# Antibody Fv variants against a DUF2188 domain-containing protein

The target, a DUF2188 domain-containing protein from Gammaproteobacteria (possibly one domain of it), has this sequence: MSIRSLAKNLPKDPDNAGWVLGWGVVQSSPWRFIDIYASKEAAEAEAEARGPGYRVDYGSHRLGSDDFMGELEQP

The starting antibody Fv is: VH: QITLKESGPTLVKPTQTLTLTCTVSGFSLTEYIVHWIRQPPGKALEWLGVIDRAGITEYNAAFMSRLTITKDNSKNQVVLTMNNMDPVDTATYYCARIEYGRDGFDYWGQGTLVTVSS VL: DIQMTQSPSSLSASVGDRVTITCKASQDIYDFLAWYQQKPGKAPKLLIYDADYLQTGVPDRFSGSGYGTDFTFTISSLQPEDIATYFCQQEFENPLTFGQGTKLEIK

Predicted structure:
């Protein structure tokens, strides 16, 4: 699934060129990045709709990839 | 008020080591990232490198064997060291900051012209 | 490395003219693009960030557009104080790279 259109409005990660910041929905086992959201509430709604084994984590996502780096401290 | 200012020697002989200090005010180096960028006379800007908030560096591969960037958060200083200077390294050297959450260098130092000649 | 190619290299226009400068990236940089104005002897001044957002304090005659690889910078009505060199810069991938610049002169 492409997330580029959703990610356009996310803040850019000052530490990592090409990465954007937000609330990621991740599958725990096997680990997989699903999508990234501008609000925690939107991410939580998506994780809940997908069911057990999905969680929300604040982090950074590299556009054009499946890369997500979670557990960032929200400012 | 947010400011950055480069300081250091303006004339350096070939083979010498250049040390420039960027002194910042109005923001914390624990929250914002400072980059070093140079501009040879009449030419495009060249990115040299960056030190991130955690102190991790990344350098332009074209210069990385000669570059070191360090910082001291308590002194509000970011220091560029460039070894083995050559006349082609003559340029105006800038430090610059990117605003949180977006791209673009919105705050630049005034720049310092470094001339490398015998 | 991502190459940023500007067109034209120089431009001469009259006060009141619409001016357009283009920048092409050698690969997809999404909206990770900024535009700068630089006057002789001065540091660059940020005009446009995130490809199409106007920096605070910049007159609204300046604008940007584009996404991906092709970007456009426009001055809607050229003013005498707009004499400068303009260049784009990508922030998608290190090393950060800059366009070669477009020197703008008044006829």
């Amino acid at each position: 699934m492409s997330i580029r259109s959703l990610a356009k409005n996310l803040p850019k990660d000052p530490d990592n060129a090409g990465w954007v910041l937000g609330w990621g929905v991740v599958q725990s086992s096997p680990w997989r990045f699903i999508d990234i959201y501008a609000s925690k509430e939107a991410a939580e709604a998506e994780a809940e709709a997908r069911g057990p084994g999905y969680r929300v984590d604040y982090g950074s996502h590299r556009l054009g990839s499946d890369d997500f780096m979670g557990e960032l401290e929200q400012p | 008020q947010i400011t950055l200012k480069e300081s250091g020697p303006t004339l350096v002989k070939p083979t010498q080591t250049l040390t420039l200090t960027c002194t910042v005010s109005g923001f914390s180096l624990t929250e914002y990232i400072v980059h070093w960028i140079r501009q040879p006379p009449g030419k495009a800007l060249e990115w040299l490198g960056v030190i991130d908030r955690a102190g991790i560096t990344e350098y332009n591969a074209a210069f990385m064997s000669r570059l070191t960037i360090t910082k001291d958060n308590s002194k509000n200083q970011v220091v560029l060291t460039m070894n083995n200077m050559d006349p082609v390294d003559t340029a105006t050297y800038y430090c610059a900051r990117i605003e949180y959450g977006r791209d673009g260098f919105d705050y630049w130092g005034q720049g310092t012209l470094v001339t490398v000649s015998s | 490395d991502i190459q940023m190619t500007q067109s034209p290299s120089s431009l001469s226009a009259s006060v009141g003219d619409r001016v357009t400068i283009t920048c092409k990236a050698s690969q997809d940089i999404y909206d990770f693009l900024a535009w700068y104005q630089q006057k002789p002897g001065k540091a660059p001044k940020l005009l446009i960030y995130d490809a199409d957002y106007l920096q605070t304090g910049v007159p609204d005659r300046f604008s940007g557009s584009g996404y991906g690889t092709d970007f456009t910078f426009t001055i809607s009505s050229l003013q005498p104080e707009d004499i400068a060199t303009y260049f784009c810069q990508q922030e998608f991938e290190n090393p950060l790279t800059f366009g070669q610049g477009t020197k703008l002169e008044i006829k």

The site comprises target residues K8 and N9 in a helix, a loop from P11 to G18, W19 and V20 in a strand, and L63 and G64 in a second loop. Antibody residues carry the prefix H: (heavy chain) or L: (light chain), and target residues have none. Numbering is sequential along each chain. All structures and changes in binding described here are computational predictions, not experimental observations.

## The loop from K12 to G18

Round 1 combines I to N at position H:33 with D to T at position H:103. In the starting design, H:I33 rests against P14 and D15, while H:D103 lies along K12 and forms a salt bridge with it. Computed binding goes up, and this variant becomes the current lead. H:N33 hydrogen-bonds to D15 and the P14 backbone. H:T103 touches K12 without a salt bridge, and a backbone hydrogen bond from L:D31 to K12 disappears. Better polar pairing at H:33 may outweigh these losses, but this round cannot separate the mutations.

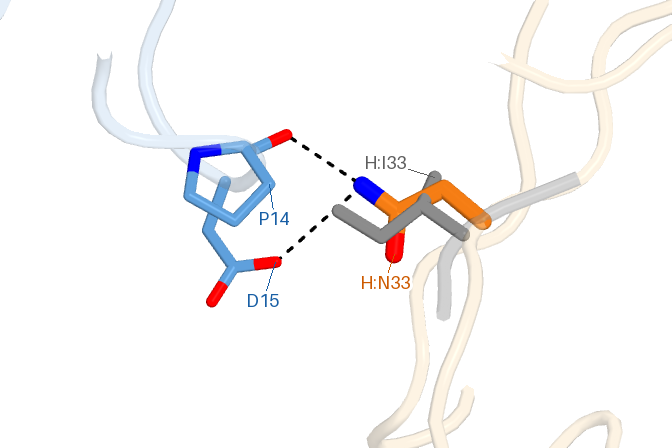
I to N at position H:33 beside P14 and D15, with the old side chain gray, the new one orange and target residues blue. These views use one predicted model apiece and draw its polar contacts as dashes; some don't hold up in repeat predictions, and the text doesn't count them.

Round 2 changes D to S at position L:50, where the aspartate contacts K12 and pairs with its charge. Computed binding falls sharply, so the lead stands. The variant has no reliable predicted placement. Serine is short and neutral, which makes loss of the salt bridge a likely cause.

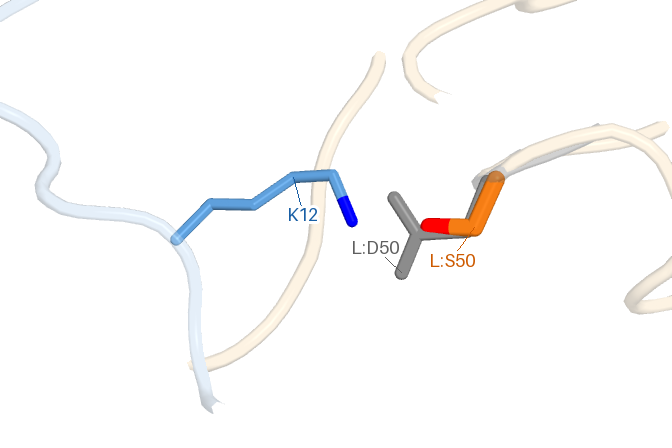
D to S at position L:50 near K12, overlaid on the lead's pose.

Round 3 pairs R to N at position H:53 with F to W at position L:92. H:R53 forms a salt bridge with D15. L:F92 touches G18 and R62, and its backbone hydrogen-bonds to that of G18. The pair sends computed binding far down and is not kept. The new geometry is uncertain, and the missing charge, the larger ring or both could be responsible.

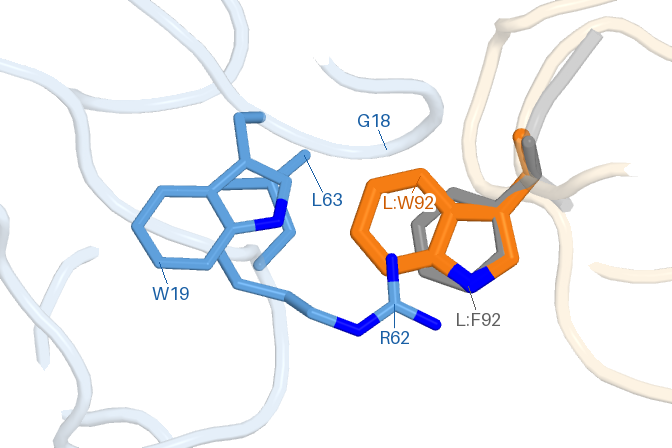
F to W at position L:92 among G18, W19, R62 and L63, overlaid on the lead's pose.

## L63 and the surroundings of K12

The mutation in round 4 is Y to R at position L:30. The tyrosine lies against L63 and hydrogen-bonds to the G64 backbone. Computed binding goes down steeply, and no dependable arrangement emerges. A flexible, charged arginine is probably a poor substitute for a ring that covers a leucine while presenting a hydroxyl group.

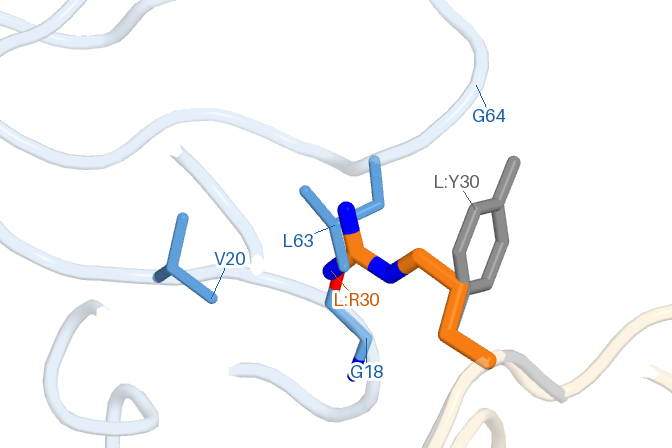
Y to R at position L:30 with G18, V20, L63 and G64, overlaid on the lead's pose.

Round 5 introduces G to L at position H:101, whose backbone hydrogen-bonds to the backbone of K12. A large drop in computed binding follows, with the contacts left unresolved. Glycine may permit a close approach or a loop shape that leucine disfavors.

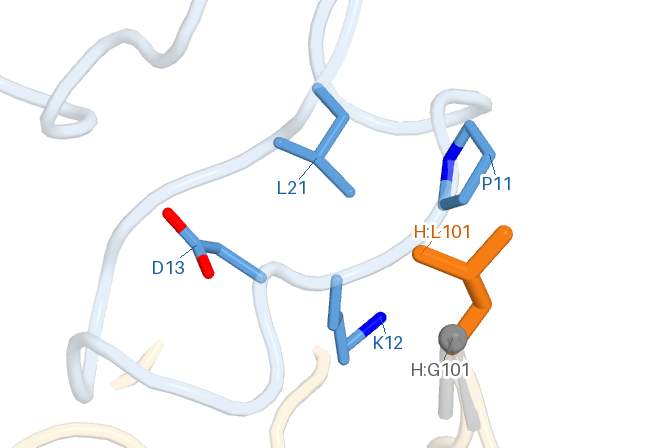
G to L at position H:101 with P11, K12, D13 and L21, overlaid on the lead's pose.

In round 6, D to E at position L:50 lengthens the acidic side chain that pairs with K12. Computed binding goes down, and the lead is unchanged. L:E50 still touches K12 but makes no salt bridge. The extra methylene apparently misplaces the carboxylate, suggesting that reach matters as well as charge.

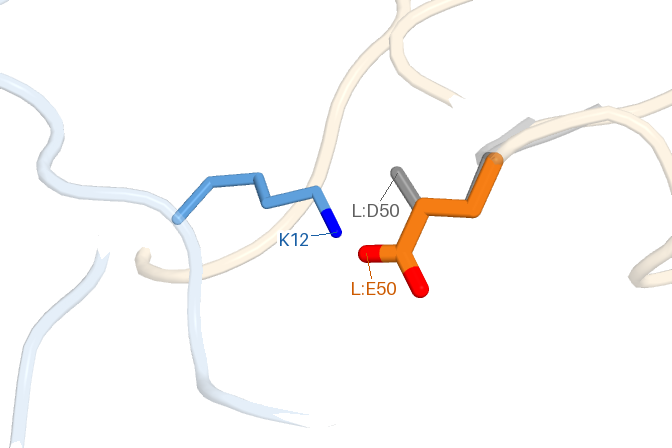
D to E at position L:50 beside K12.

## P14, D15 and the nearby lysines

Round 7 reverts N to I at position H:33, replacing the amide that bonds to D15 and the P14 backbone while retaining H:T103. Computed binding drops heavily, and the complex cannot be modelled with confidence. This single change shows that the lead depends on H:N33, plausibly because an isoleucine side chain cannot form hydrogen bonds.

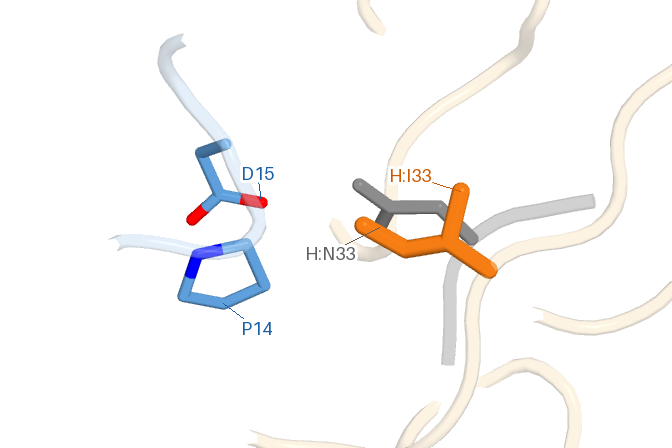
N to I at position H:33 near P14 and D15, overlaid on the lead's pose.

Round 8 changes Y to N at position H:100, where the tyrosine rests on P14. Computed binding rises, and H:N100 joins the current lead. The asparagine also rests on P14, so the contacts do not explain the gain. A smaller residue may simply fit more easily.

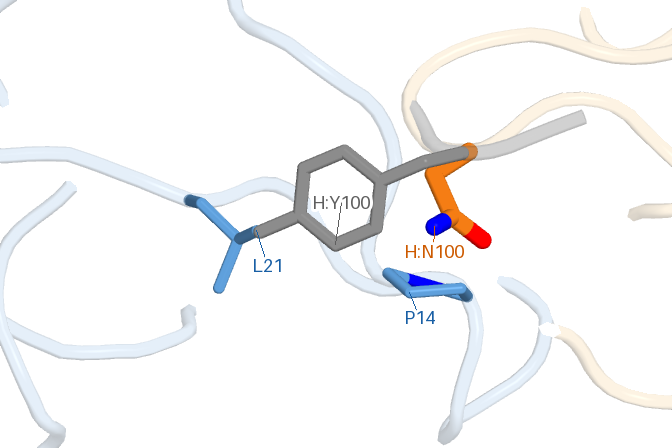
Y to N at position H:100 with P14 and L21.

Round 9 combines D to R at position L:31 with D to G at position L:52. L:D31 has a salt bridge to K12, whereas L:D52 has no consistent target contact. Computed binding goes far down, and neither mutation is retained. No trustworthy structure results. Arginine could repel K12 and glycine could loosen CDR-L2, but their effects are not separated.

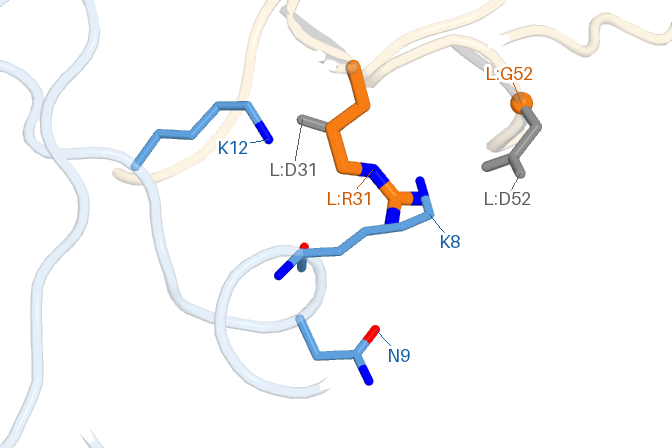
D to R at position L:31 and D to G at position L:52 with K8, N9 and K12, overlaid on the lead's pose.

Round 10 tries G to I at position H:101, the backbone partner of K12. The loss in computed binding is large, and the binding geometry is unclear. As with leucine, the added bulk may interfere with the close meeting of the backbones.

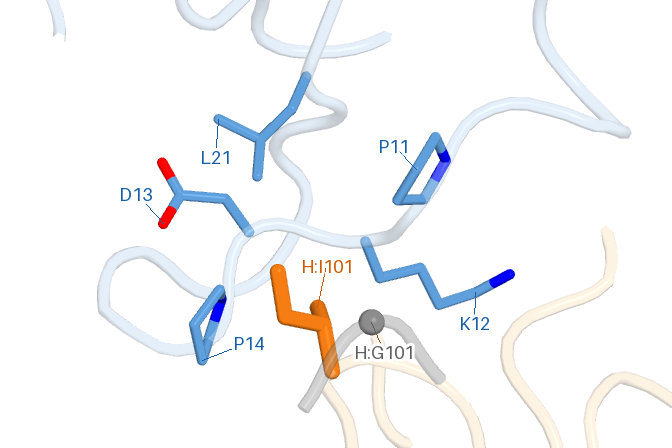
G to I at position H:101 with P11 through P14 and L21, overlaid on the lead's pose.

Round 11 changes D to F at position H:52, where the aspartate sits near the similarly charged D15. Computed binding goes up, making this the current lead. H:F52 lies against D15, probably replacing repulsion with surface contact. Elsewhere, L:D52 gains a salt bridge to K8, L:Y67 loses contact with K8, and H:N33 gives up its hydrogen bond to D15.

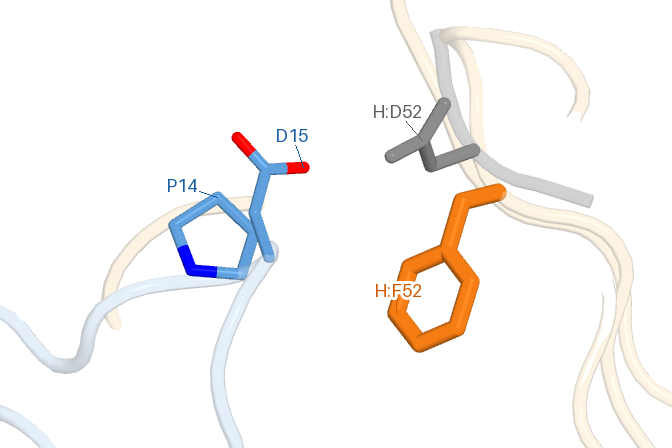
D to F at position H:52 beside P14 and D15.

In round 12, N to E at position H:33 replaces the side chain that hydrogen-bonds to the P14 backbone. Computed binding falls a long way, leaving no reliable picture of the contacts. A charged glutamate cannot donate that bond and may also be repelled by D15.

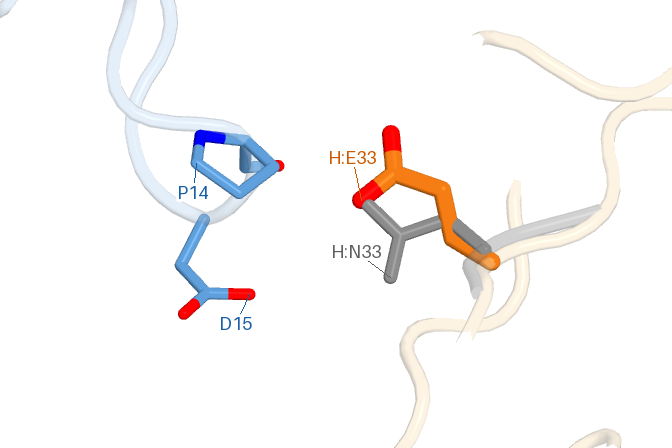
N to E at position H:33 near P14 and D15, overlaid on the lead's pose.

Round 13 joins N to T at position H:33 with N to Y at position L:94. H:N33 bonds to the P14 backbone, while L:N94 only grazes A17. Together the mutations lower computed binding, so the lead holds. H:T33 makes only faint contact with P14 and D15. L:Y94 lies against A17 and hydrogen-bonds to its backbone, L:Y67 regains K8, and L:F92 adds packing and a backbone hydrogen bond with R62. Losing the P14 bond may outweigh these additions, although neither mutation is tested alone.

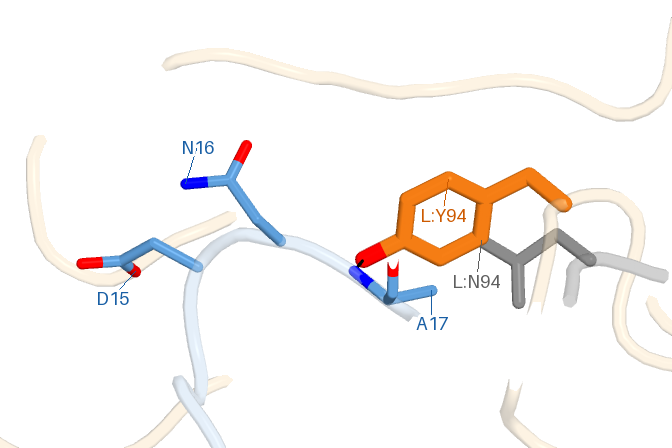
N to Y at position L:94 with D15, N16 and A17.

Round 14 makes the mutation N to K at position H:33, again replacing the partner of the P14 backbone. Computed binding goes down. H:K33 preserves the hydrogen bond, so the contacts alone do not account for the decline. Lysine's length and flexibility may make the same bond more costly.

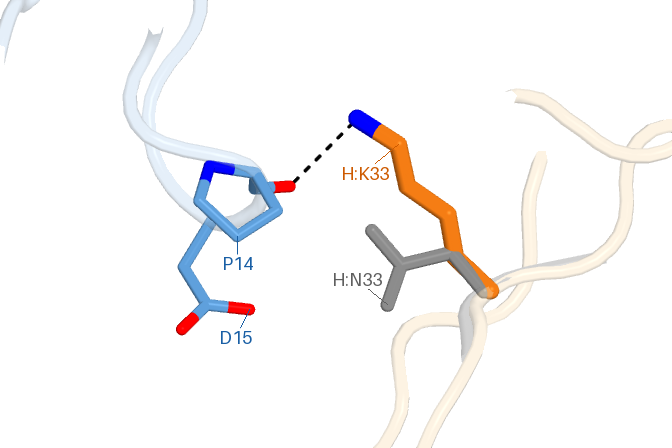
N to K at position H:33 beside P14 and D15.

## CDR-L2 and CDR-H3

Round 15 changes D to L at position L:50. In the current lead, this aspartate has a backbone hydrogen bond with K8 as well as its packing and salt bridge with K12. Computed binding declines steeply, and the variant's placement is uncertain. Leucine branches like aspartate but has no charge, which again points to the salt bridge.

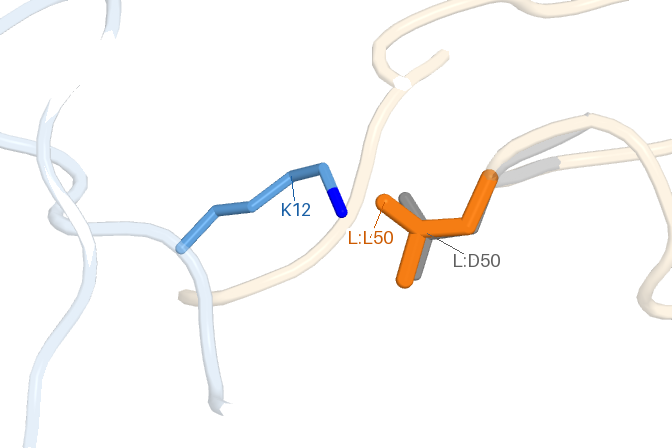
D to L at position L:50 near K12, overlaid on the lead's pose.

Round 16 introduces G to Q at position H:101, where glycine bonds to the K12 backbone. Computed binding goes down by a wide margin. H:Q101 keeps that bond and adds contact with P11 and L21, so the contacts do not explain the loss. Taken with leucine and isoleucine, the result suggests that a sizeable side chain strains this loop regardless of polarity.

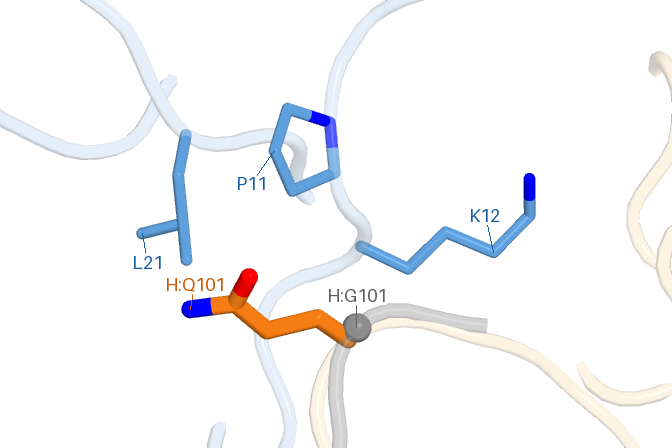
G to Q at position H:101 with P11, K12 and L21.

In round 17, N to D at position H:100 puts a charge on the residue resting against P14. Computed binding decreases, and the asparagine stays. H:D100 only brushes P14. Because the side chains are similar in shape, the likely cost lies in shedding water from the carboxylate or bringing it near the loop that carries D15.

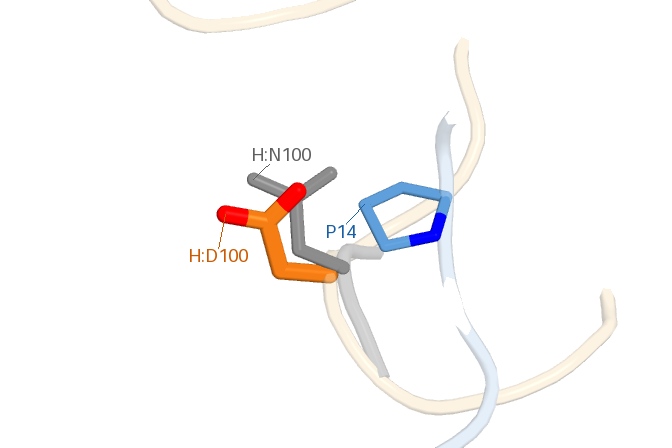
N to D at position H:100 beside P14.

Round 18 changes D to Y at position L:50, which engages K8 and K12. Computed binding goes sharply down, with no well-defined complex. Tyrosine removes the negative charge and may also crowd K12.

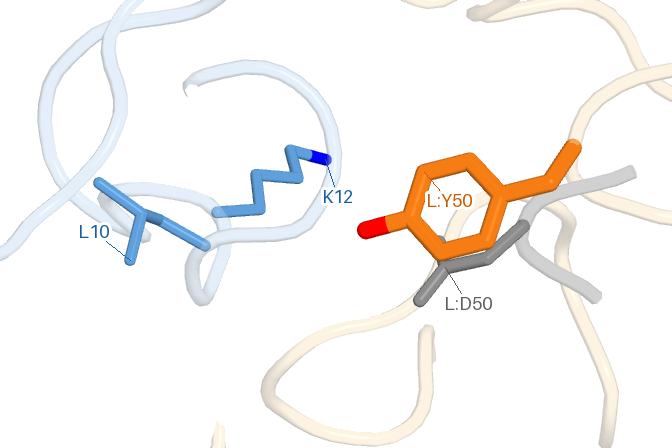
D to Y at position L:50 with L10 and K12.

## The complete interface

The best design overall is the lead from round 11, whose computed binding is far above that of the start and whose interface is predicted with confidence. It carries I to N at position H:33, D to F at position H:52, Y to N at position H:100 and D to T at position H:103.

Its sequence is: VH: QITLKESGPTLVKPTQTLTLTCTVSGFSLTEYNVHWIRQPPGKALEWLGVIFRAGITEYNAAFMSRLTITKDNSKNQVVLTMNNMDPVDTATYYCARIENGRTGFDYWGQGTLVTVSS VL: DIQMTQSPSSLSASVGDRVTITCKASQDIYDFLAWYQQKPGKAPKLLIYDADYLQTGVPDRFSGSGYGTDFTFTISSLQPEDIATYFCQQEFENPLTFGQGTKLEIK

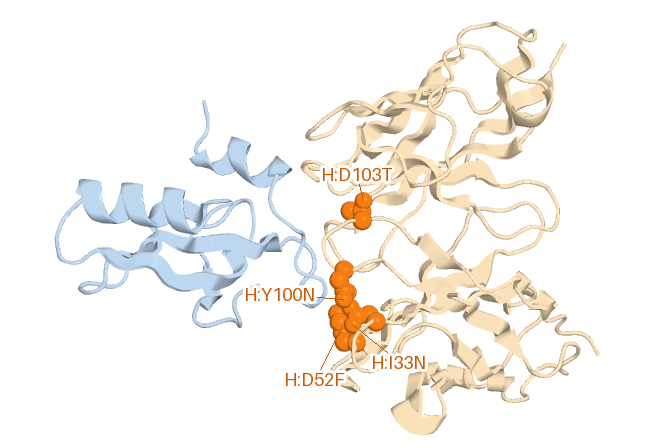
The whole final complex, with the target pale blue, the antibody pale orange and side chains that differ from the start as orange spheres.

The predictions favor an acidic light-chain surface facing K8 and K12, formed by L:D31, L:D50 and L:D52. The evidence is clearest at L:50, where even glutamate falls short of aspartate. They also favor glycine at H:101 against the K12 backbone and tyrosine at L:30 against L63 and G64. L:F32, L:F92 and H:T103 supply further packing around K12 and G18, although their individual contributions are not isolated.

At P14 and D15, the preferred residues are compact, neutral amides at H:33 and H:100 and phenylalanine rather than aspartate at H:52, with H:R53 providing the counter-charge to D15. The predictions argue against acids near P14 and D15, bulky side chains at H:101, arginine at L:30 and any loss of the short carboxylate at L:50.